# Fitting a nanobody to the strands of NirD

A cysteine sits on a short strand near the start of NirD, the small subunit of nitrite reductase, here from Actinomycetota. That strand and a second, alanine-rich one make up much of the site addressed by a nanobody, which we follow one mutation at a time. Every structure and binding effect here is computed, and none is measured.

The target sequence: MIEVCAVDDVPLGEGRAATVAQRRIAIFHADSGWYALEDGCPHLGGPLSDGILADHCVVCPLHDRRFDLASGEALTDGEGVTAHRVEVRGDRVCVELAPARALASAA

The starting nanobody: QVQLQESGGGLVQPGGSLRLSCAASGRDSDFLVMGWFRQAPGKGREFVASIYWNDDITDYTDSVKGRFTISRDNAKNTMYLQMNNLKPEDTATYYCARSKSALEFYRGHGPDHWGQGTQVTVSS

Structure prediction before any mutation:
Amino acid sequence: MIEVCAVDDVPLGEGRAATVAQRRIAIFHADSGWYALEDGCPHLGGPLSDGILADHCVVCPLHDRRFDLASGEALTDGEGVTAHRVEVRGDRVCVELAPARALASAA
Amino acid sequence: QVQLQESGGGLVQPGGSLRLSCAASGRDSDFLVMGWFRQAPGKGREFVASIYWNDDITDYTDSVKGRFTISRDNAKNTMYLQMNNLKPEDTATYYCARSKSALEFYRGHGPDHWGQGTQVTVSS
């Protein structure tokens, strides 16, 4: 697990970008908890950290692509993104990076 | 109250090497990352490299990958940047920085403390 920030660093309903171990990731503070995805939307690389949280997904800021926050699966056409595990330890947000490959298909 | 002081800059020929140091003074036990940025004349400040203070987790901008190595010596409260195979495009003022969080660090918006800078000039 790699520490990224304090819980208070990401307001509820918002996302933030970070680079951890050469990987660009997006951290989200949703109503249901904390999530982390690779930051680049697969289509054109738009930063998901700037996207809008809606229900259980994030909406890409450049296109109306939607990704599940927990799994990174595409809820619209196209390829999903890699999801990372998030654990809150005290007041710190920590991530465990998934292997460096895209979620290629359905579960 | 942290103060950061860079050293090790200078004039060097292309292909040469330099080692920058960033010494921190004052009490500080709550930062997470340190790193190097650089600013060439007429350009914005850009990210070069970063390191987690309690891990060996590093990041580098693409143009320096394989040539620059960031490191730390926690006992001396000092961070280093070993710059090998220097090129004229590496000419810049180099700044060290630190932050309590990894959020947005690479964009230069996350750092909460900056050094004064040290000049690196690469020319024949």

Residues are numbered sequentially along each chain, with no antibody numbering scheme. In the starting model, the nanobody's CDR1 and CDR2 loops meet the target around I2 to V4 and T19 to Q22, while CDR3 reaches from V4 and C5 across to A17 and R24. Each trial is compared with the working design, meaning the best one so far.

## 1. Y52R

Is Y52R, in CDR2, predicted to outperform the working design? No, it underperforms by a wide margin. The binder's tyrosine rests against the target's I2 and hydrogen bonds to the backbone of E3. With arginine, the model cannot place the binder reliably. A flexible, charged chain is probably a poor substitute for a flat ring beside a greasy isoleucine.

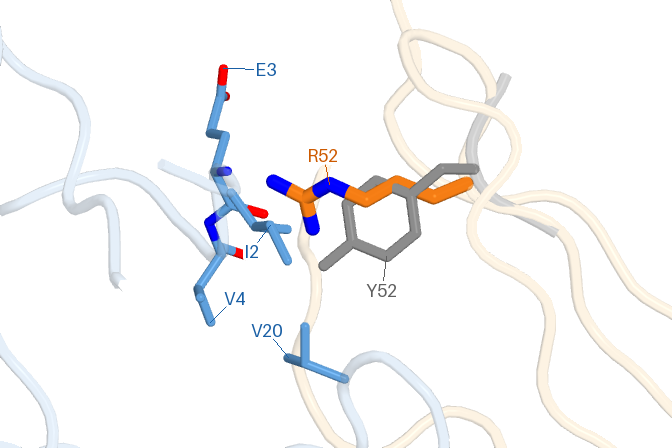
Y52R laid onto the earlier design's pose near I2, E3, V4 and V20, with the old side chain gray, the new one orange and target residues blue. These views use one predicted model apiece and draw its polar contacts as dashes; the text goes by what most predictions agree on, which may be fewer bonds.

## 2. E104G

Is E104G, in CDR3, expected to be an improvement? No, it is a large step backward. The binder's E104 pairs backbone to backbone with the target's A17 and makes a further hydrogen bond to that residue's main chain. The glycine variant has no dependable pose. Glycine can still form backbone bonds, but its flexibility may make the loop harder to hold in the shape that offers them.

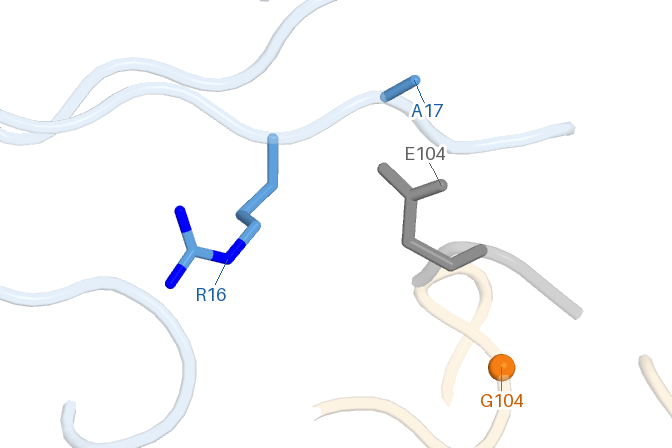
E104G beside the target's R16 and A17.

## 3. A102M

Does A102M, also in CDR3, strengthen the modelled hold on the target? No, it stays roughly where it was. Alanine both touches the target's V4 and shares a backbone hydrogen bond with it. Methionine keeps the bond but loses the packing.

Elsewhere, the binder's D59 leaves T19, L103 leaves V4, and E104 loses its extra bond to A17. The binder's R107 also comes near the target's R24, a like charge. The unchanged result suggests that the backbone pairing matters more here than side-chain packing.

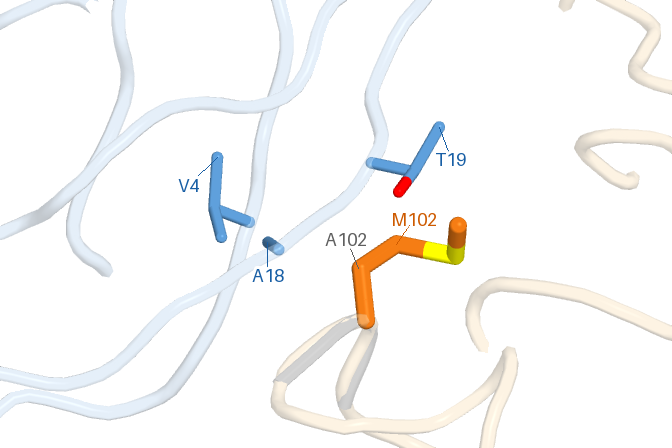
A102M with the target's V4, A18 and T19.

## 4. L32Y

Does L32Y, in CDR1, beat the working design in the prediction? No, it does worse. Leucine lies against the target's E3 and V4. Tyrosine lies against E3 and C5 instead, and hydrogen bonds to E3 and R92.

The surroundings shift too. The binder's Y52 swaps its bond to the E3 backbone for one to T19, I57 reaches V20, and E104 settles against A17. Meanwhile K100 loses its bond to R92, and L103 slips off V4. The larger ring may disturb the fit around V4 more than its new bonds repay.

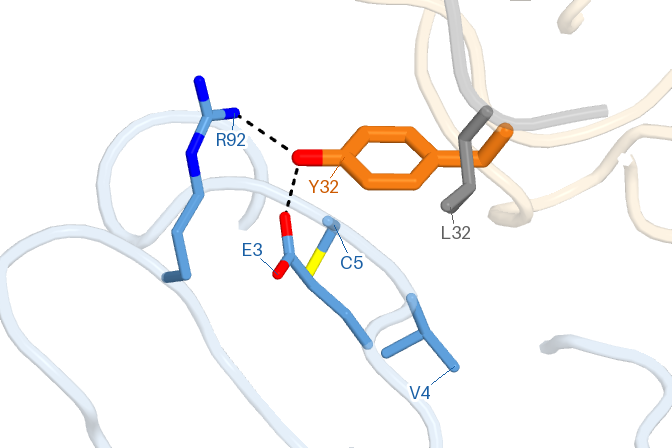
L32Y among the target's E3, V4, C5 and R92.

## 5. S101F

Is S101F, in CDR3, a predicted step forward? No, it is a major setback. The small serine tucks against the target's C5, just before the binder's A102 pairs with V4. With phenylalanine, no convincing complex emerges. There is probably too little room for a ring where the two chains run so close.

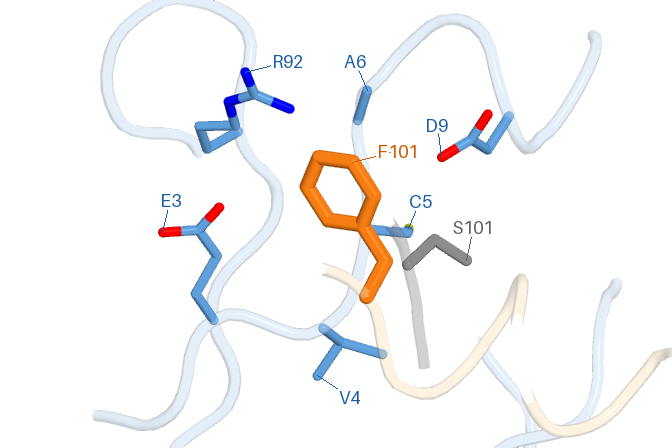
S101F near the target's E3 to A6, D9 and R92.

## 6. A102G

Does A102G tighten the computed grip? No, it weakens it sharply. Glycine removes the methyl group that touches the target's V4, and the binder's placement becomes uncertain. Lost packing alone is an unlikely explanation, since methionine gives up that contact at no clear cost. More plausibly, glycine loosens the backbone that has to pair with V4.

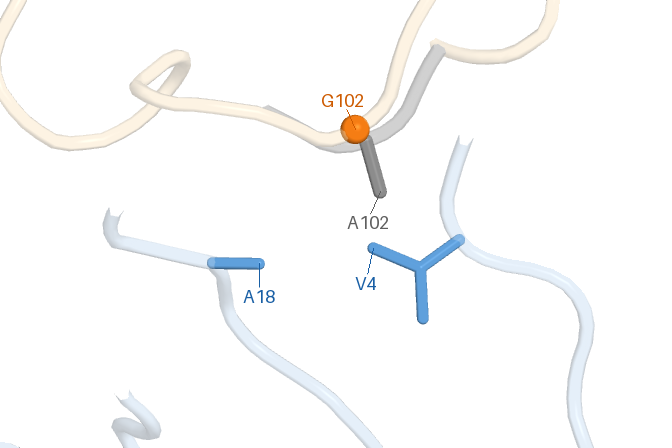
A102G next to the target's V4 and A18.

## 7. L32F

Is L32F expected to outperform the working design? No, it falls far short. The model finds no reliable pose once phenylalanine replaces the leucine lying against the target's E3 and V4. Both aromatic replacements lose, which suggests that leucine's compact shape suits this spot. Tyrosine may suffer less because its hydroxyl can engage the charged E3 and R92.

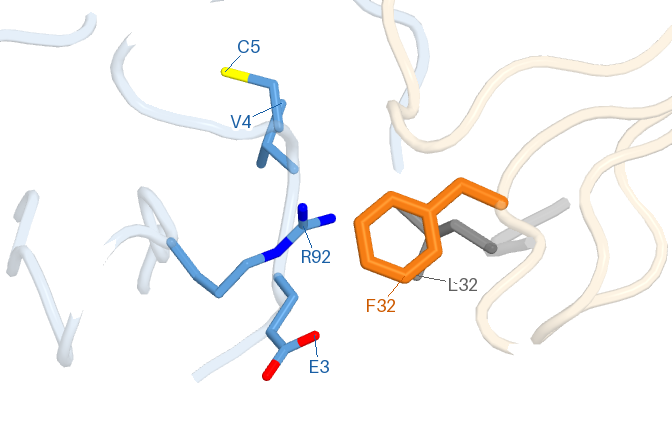
L32F with the target's E3, V4, C5 and R92.

## 8. Y52H

Does Y52H improve on the working design in the model? No, it is much worse. Where tyrosine leans on the target's I2 and bonds to the E3 backbone, histidine only grazes I2, E3 and T19. The binder's L103 also loses touch with V4. A ring alone is apparently not enough, and this smaller, more polar one seems to lack the reach.

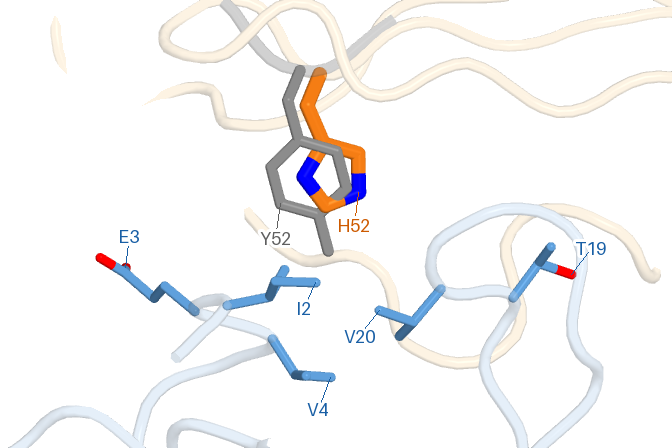
Y52H near the target's I2, E3, V4, T19 and V20.

## 9. R107I

Does R107I, in CDR3, strengthen predicted binding? No, it leaves it about the same. The arginine only brushes the target's A17, and isoleucine makes no consistent contact. The binder's D59 gains contact with A21 and a bond to the Q22 backbone, while E104 loses its extra bond to A17. Position 107 seems peripheral, so the working design keeps its arginine.

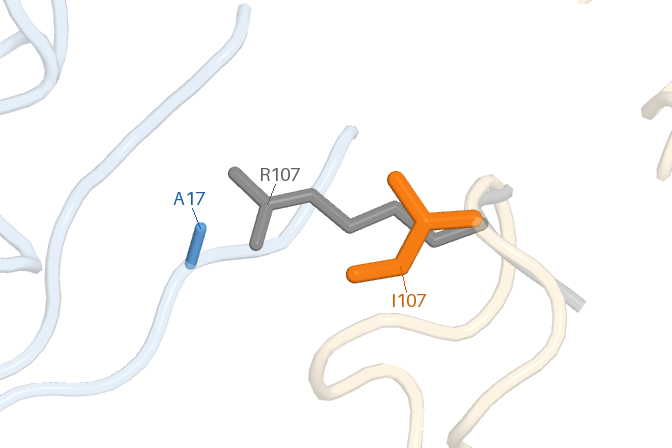
R107I and the target's A17.

## 10. L103P

Does L103P, in CDR3, come out ahead in the prediction? No, it lands far behind. The binder's leucine spans the target's V4, C5, D9 and R16, bridging both strands. The proline variant cannot be placed with confidence. Proline has less reach and constrains the backbone, probably an awkward combination between two residues that each pair with a target strand.

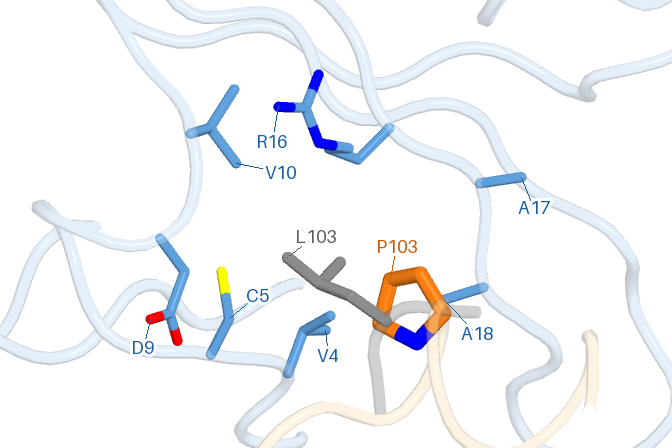
L103P laid onto the earlier design's pose, among the target's V4, C5, D9, V10 and R16 to A18.

## 11. Y106W

Is Y106W, in CDR3, a predicted improvement? Yes, it is, and it becomes the working design. Tyrosine rests on the target's A17, A18 and R24, and tryptophan meets the same residues, so new partners do not explain the gain. The broader ring may simply cover them better, as small alanines leave room and arginine stacks well against aromatic faces.

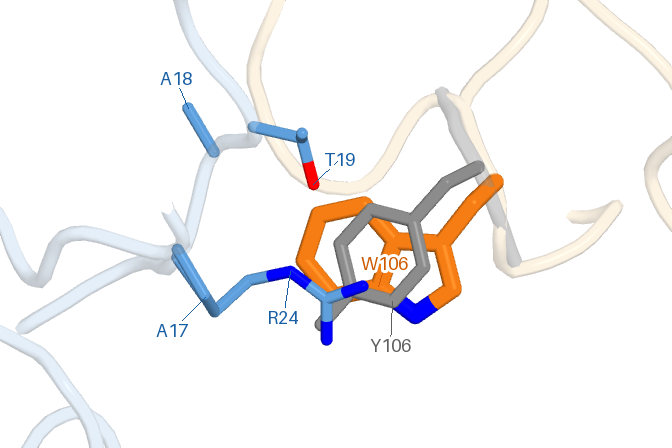
Y106W beside the target's A17, A18, T19 and R24.

## 12. Y52N

Does Y52N firm up the modelled hold on NirD? No, it weakens it greatly. With asparagine in place of the tyrosine that covers the target's I2, the model has no trustworthy pose. Asparagine can hydrogen bond, but it is short and offers little nonpolar surface. Together with arginine and histidine, it suggests that this position needs tyrosine's combination of a broad ring and a distant hydroxyl.

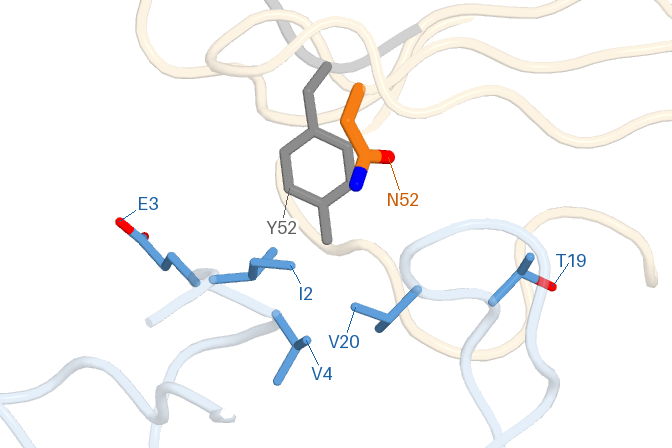
Y52N with the target's I2, E3, V4, T19 and V20.

## 13. V33I

Is V33I, in CDR1, predicted to outperform the working design? Yes, it does, and it is carried forward alongside Y106W. Neither valine nor isoleucine keeps steady contact with the target, so the effect looks indirect.

The binder's Y52 moves its hydrogen bond from the backbone of E3 to that of T19, Y52 and I57 both gain contact with V20, and S101 leaves C5. The extra carbon may adjust how the binder's loops sit together. A similar CDR2 shift accompanies the weaker L32Y variant, however, so that shift alone does not guarantee a gain.

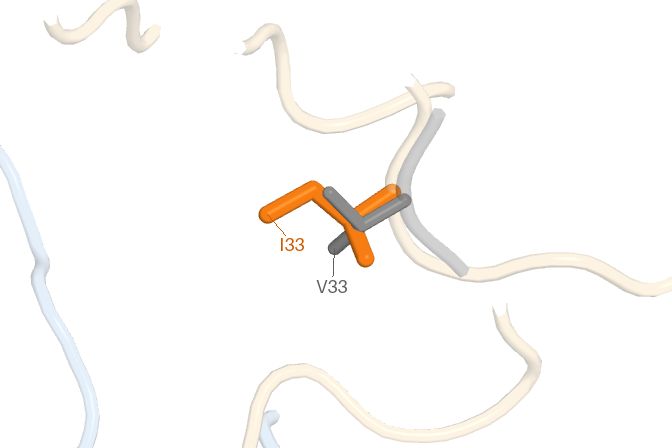
V33I, with no target residue close enough to be drawn.

## 14. L103F

Is L103F expected to be a step up? No, it is a long step down. In the working design, leucine now touches the target's C5, D9 and R16. Phenylalanine keeps those and adds V10, A17, A18 and I27, so the contacts do not explain the loss. The ring may be too bulky to sit comfortably, a reminder that touching more residues need not mean fitting better.

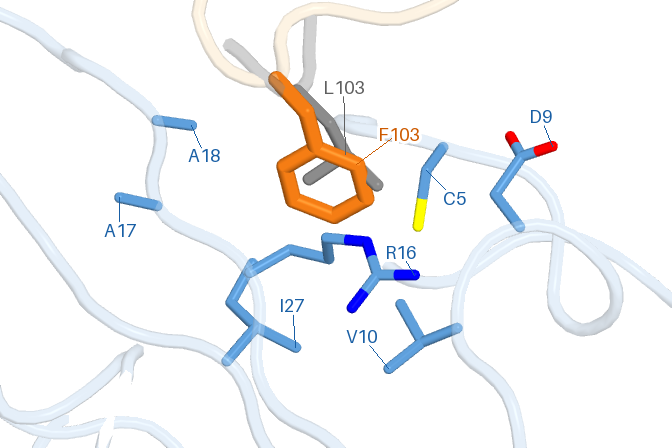
L103F among the target's C5, D9, V10, R16 to A18 and I27.

## 15. L103S

Does L103S strengthen computed binding? No, it makes it far weaker. Swapping leucine for serine leaves the model without a credible pose. A small polar group probably cannot fill the space between the target's C5, D9 and R16. With proline and phenylalanine also faring badly, the site appears selective for leucine's size and shape.

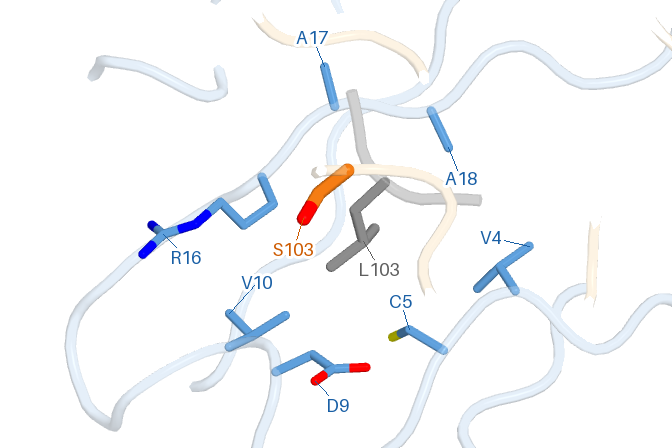
L103S laid onto the earlier design's pose, near the target's V4, C5, D9, V10 and R16 to A18.

## 16. E104Y

Does E104Y outperform the working design in the model? No, they perform alike, and glutamate stays. Tyrosine preserves both hydrogen bonds to the target's A17 backbone and adds packing against R16 and A17, while the binder's Y52 and I57 lose V20. The negative charge seems dispensable. Set beside the glycine result, this suggests that the position mainly has to support the pairing with A17.

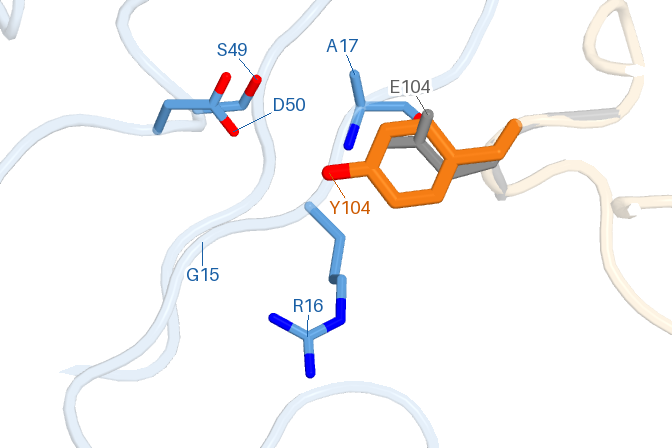
E104Y with the target's G15, R16, A17, S49 and D50.

## What NirD wants from a binder

The best design overall carries V33I+Y106W. It is predicted to bind better than the starting nanobody, and its interface is modelled with moderate confidence.

Its sequence: QVQLQESGGGLVQPGGSLRLSCAASGRDSDFLIMGWFRQAPGKGREFVASIYWNDDITDYTDSVKGRFTISRDNAKNTMYLQMNNLKPEDTATYYCARSKSALEFWRGHGPDHWGQGTQVTVSS

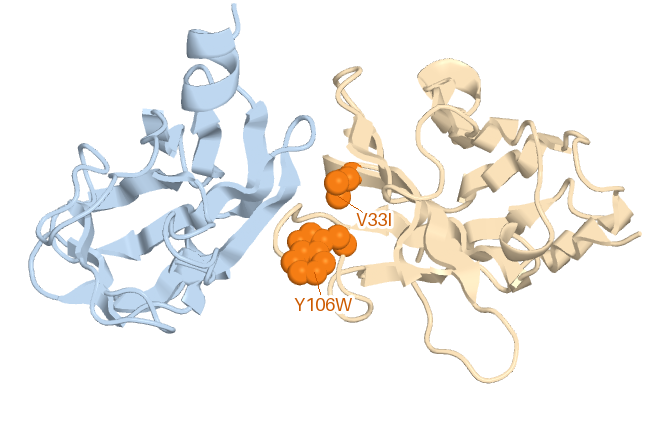
The whole final complex, with the target pale blue, the binder pale orange and the side chains changed by V33I+Y106W as orange spheres.

The predictions favor a CDR3 that pairs its backbone with both target strands, through A102 to V4 and E104 to A17. These binder positions tolerate methionine and tyrosine respectively, but neither tolerates glycine. Between them, leucine is preferred at 103, against the target's C5, D9 and R16. Position 101 does better with small serine than with phenylalanine, and 106 does better with tryptophan, whose contact in the final model is with R24.

Outside CDR3, the models favor leucine at 32 against the target's E3 and V4, isoleucine at 33 behind the interface, and tyrosine at 52, covering I2 and V20 and bonding to the T19 backbone. The binder's D55, I57, D59, K65 and K100 add contacts, but their preferences are untested.

The changes the predictions argue against are glycine at 102 or 104, phenylalanine at 32, 101 or 103, tyrosine at 32, proline or serine at 103, and arginine, histidine or asparagine at 52.